A leucine near the end of a helix was the most distinctive residue of this site, lying beside a phenylalanine in a hydrophobic patch bordered by polar and charged side chains. The target was a polyketide cyclase from Mycobacteriales, and the binder was an antibody Fv. Nothing was measured at the bench; every structure and outcome here was a computational prediction.

Target sequence: MTGPARSAREVVELYNLVVWNECNLELAGELLADNVIRHEVGATHTLTNAQAVQRVADVWRLFDSLHLALRVVIAGQDGEHVAIVYDSTMTTGDGQQTNVASIEVFRVVAGRITEVWNCGYQQGVWN

Starting design: VH: QVQLVQSGAEVKKPGASVKVSCKAFGYTFTLSLIHWVRQAPGQGLEWVGWIFGLADKGNYAQKFQGRVTMTRDTSISTAYMELSRLRSDDTAVYYCARYNFFEFKSYIWGQGTMVTVSS VL: DIQMTQSPSSVSASVGDRVTIACRASESLYLLVNWYQQRPGKAPQLLIYANDALQSGVPSRFSGSGSGTDFTLTINSLQPEDFATYYCQQYEDDQMTFGGGTKLEIK

Modelled complex:
Amino acid sequence: MTGPARSAREVVELYNLVVWNECNLELAGELLADNVIRHEVGATHTLTNAQAVQRVADVWRLFDSLHLALRVVIAGQDGEHVAIVYDSTMTTGDGQQTNVASIEVFRVVAGRITEVWNCGYQQGVWN
Amino acid sequence: QVQLVQSGAEVKKPGASVKVSCKAFGYTFTLSLIHWVRQAPGQGLEWVGWIFGLADKGNYAQKFQGRVTMTRDTSISTAYMELSRLRSDDTAVYYCARYNFFEFKSYIWGQGTMVTVSS
Amino acid sequence: DIQMTQSPSSVSASVGDRVTIACRASESLYLLVNWYQQRPGKAPQLLIYANDALQSGVPSRFSGSGSGTDFTLTINSLQPEDFATYYCQQYEDDQMTFGGGTKLEIK
Repeated sequence: MTGPARSAREVVELYNLVVWNECNLELAGELLADNVIRHEVGATHTLTNAQAVQRVADVWRLFDSLHLALRVVIAGQDGEHVAIVYDSTMTTGDGQQTNVASIEVFRVVAGRITEVWNCGYQQGVWN
Repeated sequence: QVQLVQSGAEVKKPGASVKVSCKAFGYTFTLSLIHWVRQAPGQGLEWVGWIFGLADKGNYAQKFQGRVTMTRDTSISTAYMELSRLRSDDTAVYYCARYNFFEFKSYIWGQGTMVTVSS
Repeated sequence: DIQMTQSPSSVSASVGDRVTIACRASESLYLLVNWYQQRPGKAPQLLIYANDALQSGVPSRFSGSGSGTDFTLTINSLQPEDFATYYCQQYEDDQMTFGGGTKLEIK
């Protein structure tokens, strides 16, 4: 039974498919921990909940539409780690379009994202 | 390896125009905002405006509305700022600064372009 | 437009001192405040973004804090290389509005 608590996979799916695709900042605040560690190659950034939410808002102010697709979702047996392969298509009001593609690993604890690993963003979509 | 390289210093007379370029190397121009900031001798930093690397979208500071035009050539990863009807108080170093909106608030600054307006 | 009022305009301090620089916004900000270091003859360098997040490669002796209209940059255990001018900057309204700057002189 998937009780009322969200699984790690569900949290990551909601974060990508609802928070990002709908600019749902209230849900972002609910799904992100009080502090979120972003691991990038060569750098680590610890963000407050508010800062992590603001990152979503900042991207959305540039585009009229954003559609993120999850190509692969892998939930770890530990119930905490979820890996995704995704791309996103973004379109401006004057019809210009760009894409970003990446692979991220999320750690989810107590229904909230606590850490994210990302090794970079490339322009394009997965084939 | 990420850097912004600006065009060289300019000397202009009052009433002329200047066009400063800012070429980006080593990152995705379509995922960037290019801001322009100037600094008059001995003075602080003053924002001029920004342009999106992907599209003709941007905003200019009210002080410069009607005198500044920001453009880009995405195919060569280059942003431009043109300031018209120059006057002596436009003398400043003009910086471009890149903000990648997927990276967390990381700004890269160009080396600056000195524009001198004198009779 | 949002105004950023920065104080003091200059400060002299010794190596090892704690220095605090203040910025006040003309209206409440959500957390979109950056801090920059500018060395003589150089372009500004980002130190702190989003109020209190350190830019990669910035020493931990730098910290940012604040909320509402009041924001601070603190430098603990001042080092000789910290001689520079410091600027706060907001972008809550899609603009970059800078404070007037604080020149830090090392005794």

Numbering runs sequentially along each chain, rather than by an antibody scheme, and binder residues are marked VH or VL. That leucine, target Leu62, lay among VH Leu33, Trp50 and Phe101. CDR-H2 covered target Phe63 and the strand residues Thr92 and Gln96 to Thr98, while CDR-H3 reached target Val59, Val100 and Tyr121. VL met the other end of the helix, around target Gln51.

Trial 1 combined VH Thr30 to Tyr, Lys57 to Trp and Phe101 to Tyr, and predicted binding went down. VH Thr30 had hydrogen-bonded to target Thr98 and Gln123, whereas the tyrosine reached the backbone of Tyr121 and Gln122. The tryptophan lay against target Leu62 and Thr92 but gave up the lysine's hydrogen bonds to the backbone of Arg61 and Leu62, and VH Tyr101 lost target Val59 and Phe63. An amine suits the exposed carbonyls at a helix end, so losing the lysine may have mattered, though no mutation was isolated.

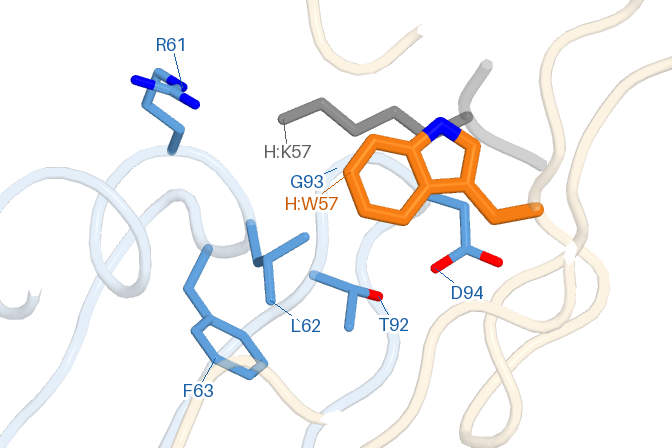
VH Lys57 to Trp near target Arg61, Leu62 and Thr92, with the old side chain gray, the new one orange and target residues blue. These views use one predicted model apiece and draw its polar contacts as dashes; the text counts only contacts that most of the models share.

In trial 2, with VH Phe102 to Leu, the binder was predicted to engage the target more readily. The leucine kept the backbone hydrogen bond to target Arg55 and the packing against Val59, Val100 and Tyr121, losing only Met90. Elsewhere, VL Tyr49 settled against target His45. A smaller, branched hydrophobe perhaps fitted this spot more comfortably than a rigid ring. This design became the parent sequence.

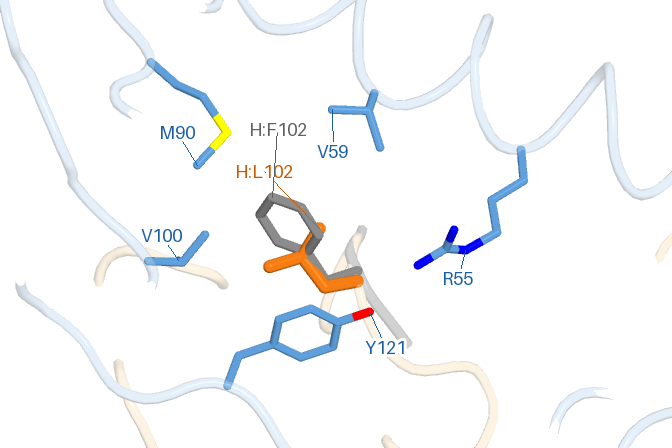
VH Phe102 to Leu among target Arg55, Val59, Met90, Val100 and Tyr121.

Trial 3 introduced VH Leu31 to Phe, Leu54 to Tyr and Lys105 to Val, which according to the model left binding essentially unaffected. VH Phe31 extended beyond target Val100 to Tyr121, Gln122 and Gln123, while VH Tyr54 exchanged target Gln96 and Gln97 for Phe63. VH position 105 only grazed the target with either side chain. Losses elsewhere, including the bond from VH Lys57 to target Arg61, may have offset the added packing. The parent sequence stood.

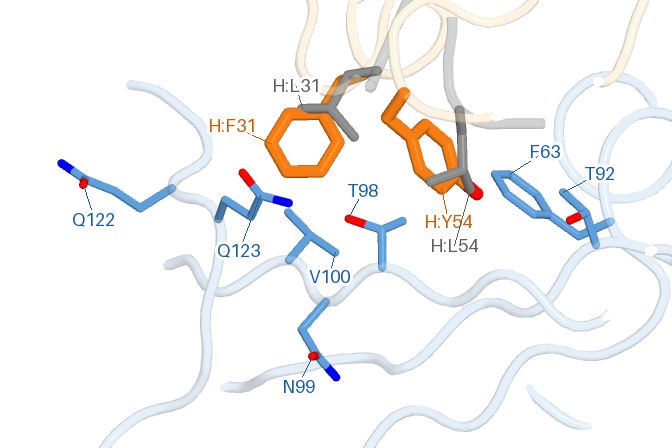
VH Leu54 to Tyr and Leu31 to Phe, with target Phe63, Thr98, Val100, Gln122 and Gln123.

In trial 4, VH Leu31 to Met gave a looser predicted complex. Both side chains rested on target Val100, but VH Phe101 lost its packing against target Val59, as did VL Tyr49 against His45. Methionine is more flexible than leucine, and it may have cost more to hold in place while reaching nothing new.

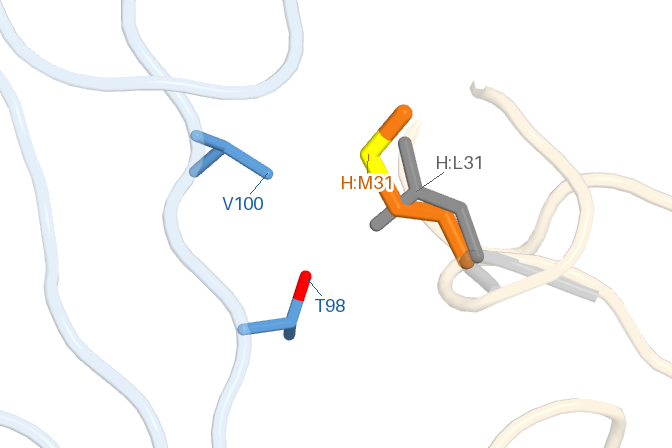
VH Leu31 to Met beside target Thr98 and Val100.

For trial 5, VH Phe104 to Leu, predicted binding was flat. Leucine covered target His45 and Leu47 as the ring had, and a backbone hydrogen bond to target Glu40 appeared. Hydrophobic cover seemed sufficient here without aromaticity, but the mutation was not carried forward.

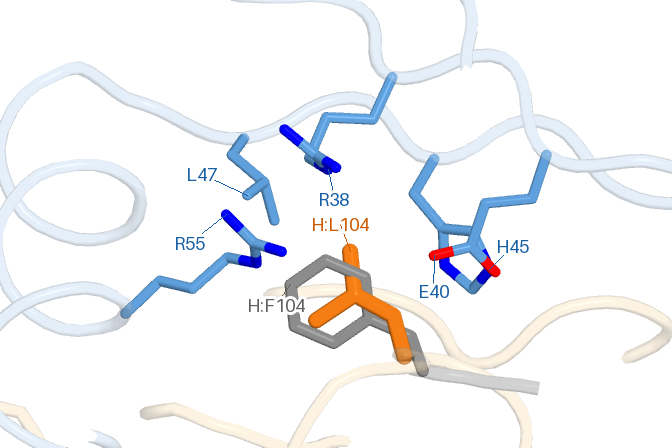
VH Phe104 to Leu near target Glu40, His45 and Leu47.

With VH Ala55 to Arg in trial 6, the Fv was expected to bind less readily. The alanine methyl had sat against target Thr92 and Gln96. Arginine left both for target Asp94, without forming a salt bridge, and VH Lys57 lost its hydrogen bond to the backbone of target Arg61. The long side chain probably could not reproduce the methyl's close fit.

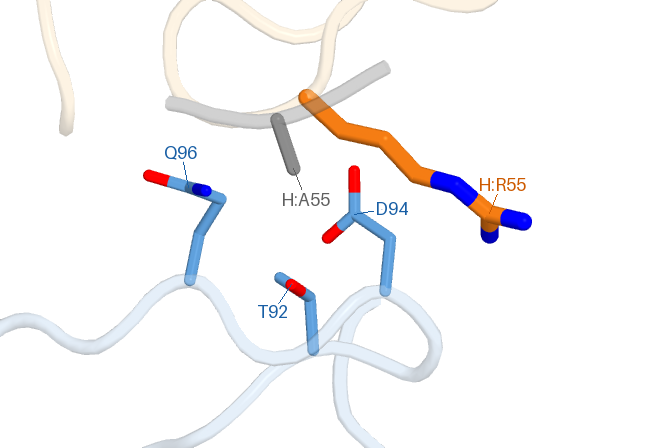
VH Ala55 to Arg beside target Thr92, Asp94 and Gln96.

Trial 7 brought together VH Gly58 to Thr, VL Leu29 to Thr and VL Tyr30 to Asp, and in the model they increased binding. VL Tyr30 had leaned on target Ala50; the aspartate lay against Gln51 instead and made a backbone hydrogen bond with it. Neither threonine had a lasting contact with the target, although either could have altered its loop.

An acidic residue often suits the start of a helix, but the gain could not be assigned to any one mutation. It came despite VH Asp56 approaching target Asp94 and VL Asp94 approaching target Asp58, both like-charge pairings. All three mutations entered the parent sequence.

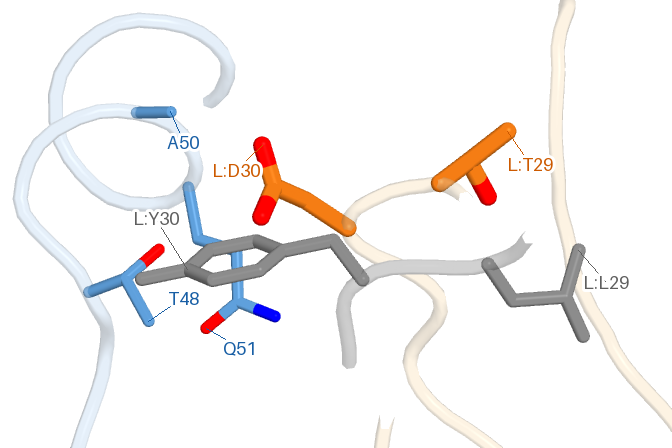
VL Tyr30 to Asp and Leu29 to Thr near target Thr48, Ala50 and Gln51, with the old binder superposed on the new pose.

Trial 8 made VH Thr28 to Ser, VH Phe104 to Leu and VL Asp30 to Asn, and the result was predicted to bind much like the parent sequence. The serine added a hydrogen bond to target Gln123. The leucine kept target His45 and Leu47 but lost Arg55, and the asparagine shifted from target Gln51 to Ala50. These exchanges either cancelled or mattered little, and none was retained.

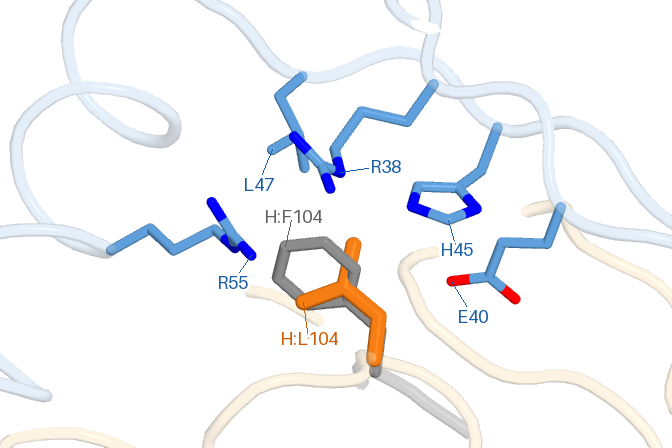
VH Phe104 to Leu with target His45, Leu47 and Arg55.

In trial 9, VL Asn51 to Glu, computed binding fell. Neither side chain held a contact with the target, and the only other difference was that VH Asp56 no longer sat near target Asp94, which should if anything have helped. The contacts did not explain this result.

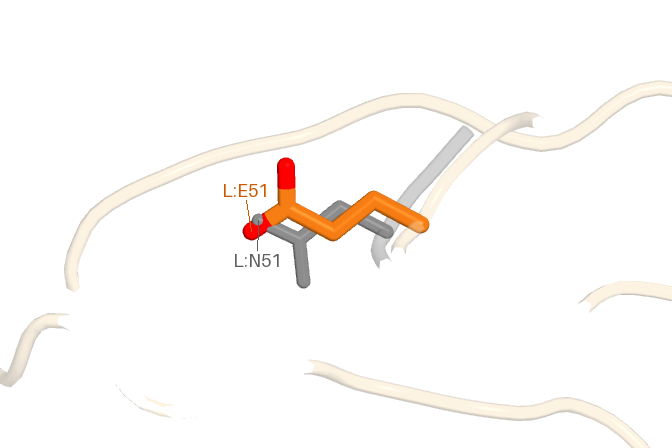
VL Asn51 to Glu, with no target residue near enough to be drawn.

Trial 10 took VL Asp30 to Asn alone, and the binder was expected to hold the target about as before. The asparagine again rested on target Ala50, giving up the packing and backbone hydrogen bond at Gln51. Neither that bond nor the negative charge therefore seemed essential. The gain in trial 7 may have come from replacing the bulky tyrosine with a small polar residue, or from the threonines.

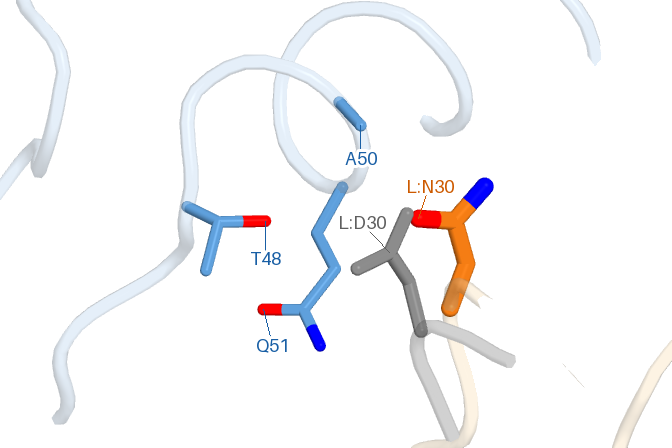
VL Asp30 to Asn beside target Thr48, Ala50 and Gln51.

In trial 11, VH Ala55 to Lys decreased modelled binding. Lysine kept target Thr92 and reached target Asp94, again without a salt bridge, but lost Gln96. Relief of the like-charge pairing at VH Asp56 did not rescue it. Together with the arginine result, this suggested that a compact fit against the strand counted for more than a positive charge near the acidic loop.

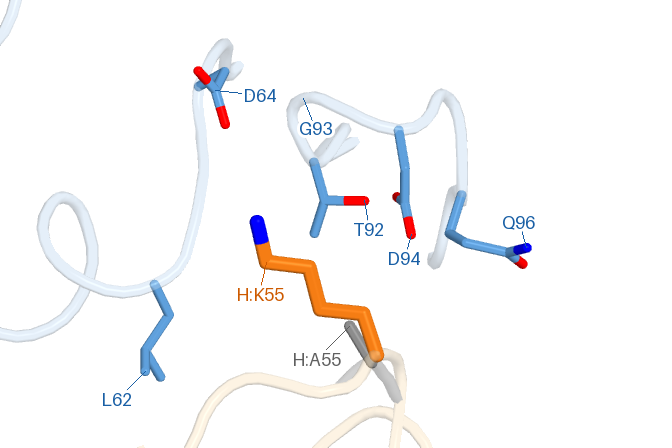
VH Ala55 to Lys near target Thr92, Asp94 and Gln96.

Trial 12 combined VH Phe52 to Pro, VH Leu54 to Pro and VL Leu31 to Trp, and the predicted complex was far looser. VH Pro52 retained target Leu62 but lost Phe63 and Thr92. VH Pro54 met target Phe63 and made a backbone hydrogen bond with Thr92, yet abandoned Gln96 to Thr98. Although the tryptophan found target Gln54 and Asp58, VH Leu102 lost its hold on target Arg55 and Val100. Prolines restrict the backbone and have little reach, so a reshaped CDR-H2 was a plausible cause, though the tryptophan could have contributed.

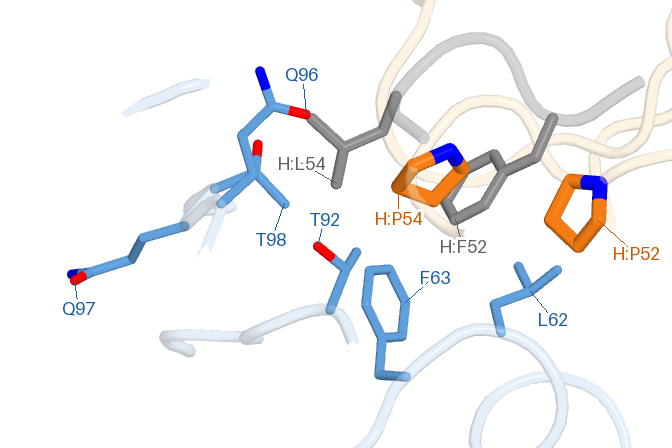
VH Leu54 to Pro and Phe52 to Pro, with target Leu62, Phe63, Thr92 and Gln96 to Thr98.

For trial 13, VH Ala55 to Gly with VL Leu32 to Ser and Tyr49 to Asn, predicted binding was down. Glycine lost target Thr92 and Gln96 and merely brushed target Asp94. The serine replaced packing against target Gln51 with a hydrogen bond, while the asparagine bonded to target His45 and lost the tyrosine's bond to Glu40. Each mutation removed nonpolar surface, and the new hydrogen bonds, competing with water, may not have repaid that.

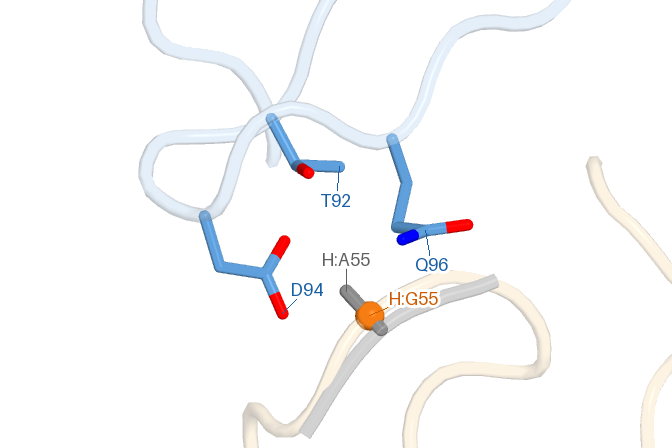
VH Ala55 to Gly beside target Thr92, Asp94 and Gln96.

With VH Asp56 to Ile, VL Leu31 to Ser and VL Leu32 to Ser in trial 14, the Fv was predicted to bind far less readily. The isoleucine removed a like charge near target Asp94 but scarcely touched it. VL position 31 lost its glancing contact with target Gln51, and VL position 32 kept only a marginal one. VH Thr28 and Lys57 also lost their packing against target Gln123 and Leu62, respectively. The leucines may have supported CDR-L1, or the aspartate CDR-H2; the trial could not separate these possibilities.

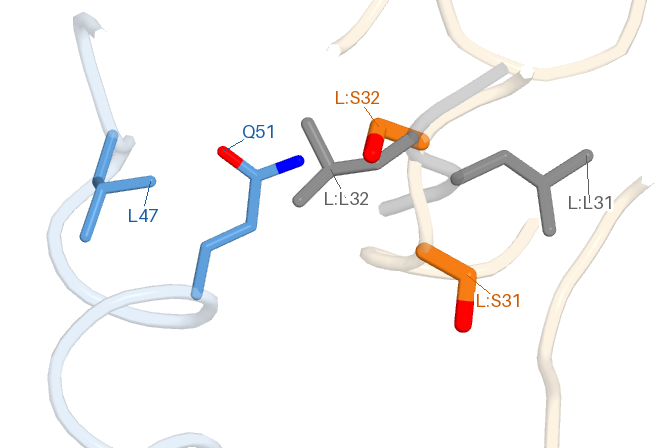
VL Leu32 to Ser and Leu31 to Ser near target Leu47 and Gln51.

Trial 15 made VH Thr28 to Asn, VH Phe52 to Leu and VL Asn51 to Asp, which according to the model sharply decreased binding. VH Asn28 added a hydrogen bond to target Gln123, but VH Leu52 only skimmed target Leu62, Phe63 and Thr92, all of which the ring had covered. That was the most visible loss. VL Asp51 had no persistent target contact, but since glutamate there had been unfavorable alone, it may have shared the blame.

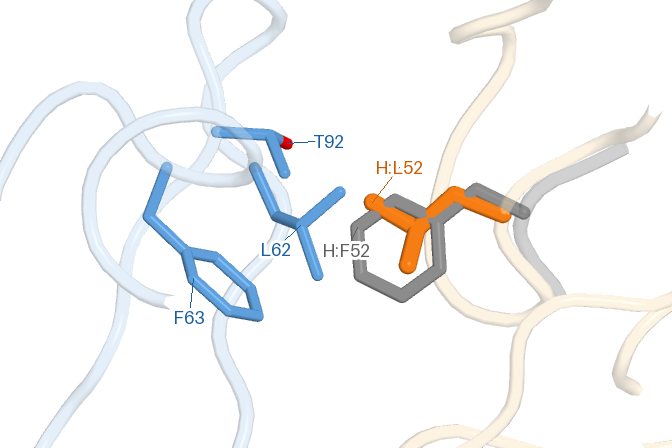
VH Phe52 to Leu beside target Leu62, Phe63 and Thr92.

The best design overall was the one from trial 7, carrying VH Gly58 to Thr and Phe102 to Leu with VL Leu29 to Thr and Tyr30 to Asp. It was predicted to bind far better than the starting design, although confidence in its modelled interface was only moderate.

Final design: VH: QVQLVQSGAEVKKPGASVKVSCKAFGYTFTLSLIHWVRQAPGQGLEWVGWIFGLADKTNYAQKFQGRVTMTRDTSISTAYMELSRLRSDDTAVYYCARYNFLEFKSYIWGQGTMVTVSS VL: DIQMTQSPSSVSASVGDRVTIACRASESTDLLVNWYQQRPGKAPQLLIYANDALQSGVPSRFSGSGSGTDFTLTINSLQPEDFATYYCQQYEDDQMTFGGGTKLEIK

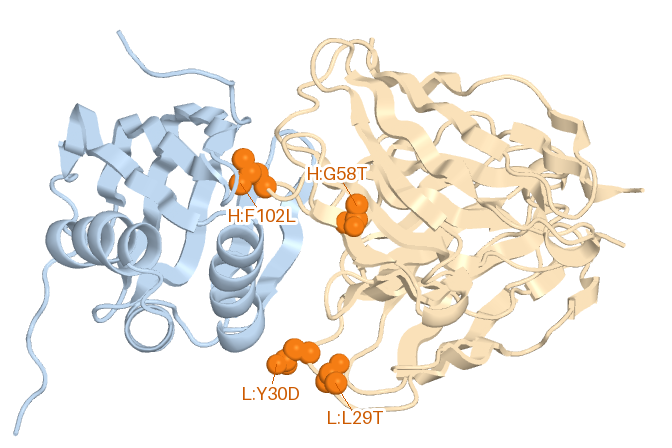
The whole final complex, with the target pale blue, the binder pale orange and the side chains that differ from the start as orange spheres.

Taken together, the predictions favored hydrophobic cover over target Leu62 and Phe63, supplied by VH Leu33, Trp50, Phe52 and Phe101, with the ring at VH 52 probably important. They preferred leucine to phenylalanine at VH 102, against target Val100 and Tyr121, leucine to methionine at VH 31, and a compact alanine at VH 55, against target Thr92 and Gln96. Either leucine or phenylalanine served at VH 104. Near target Gln51, the favored designs had aspartate or asparagine at VL 30 and kept VL Leu32. Around the rim, the best design retained polar links from VH Thr30 to target Thr98 and Gln123, and from VH Lys57 and VL Asp94 to target Arg61.

The predictions argued against long basic side chains at VH 55 and acidic ones at VL 51. Less certainly, because those mutations came in groups, they also disfavored prolines in CDR-H2 and serines in place of the leucines at VL 31 and 32. On this surface, they generally favored keeping close nonpolar packing over trading it for another hydrogen bond.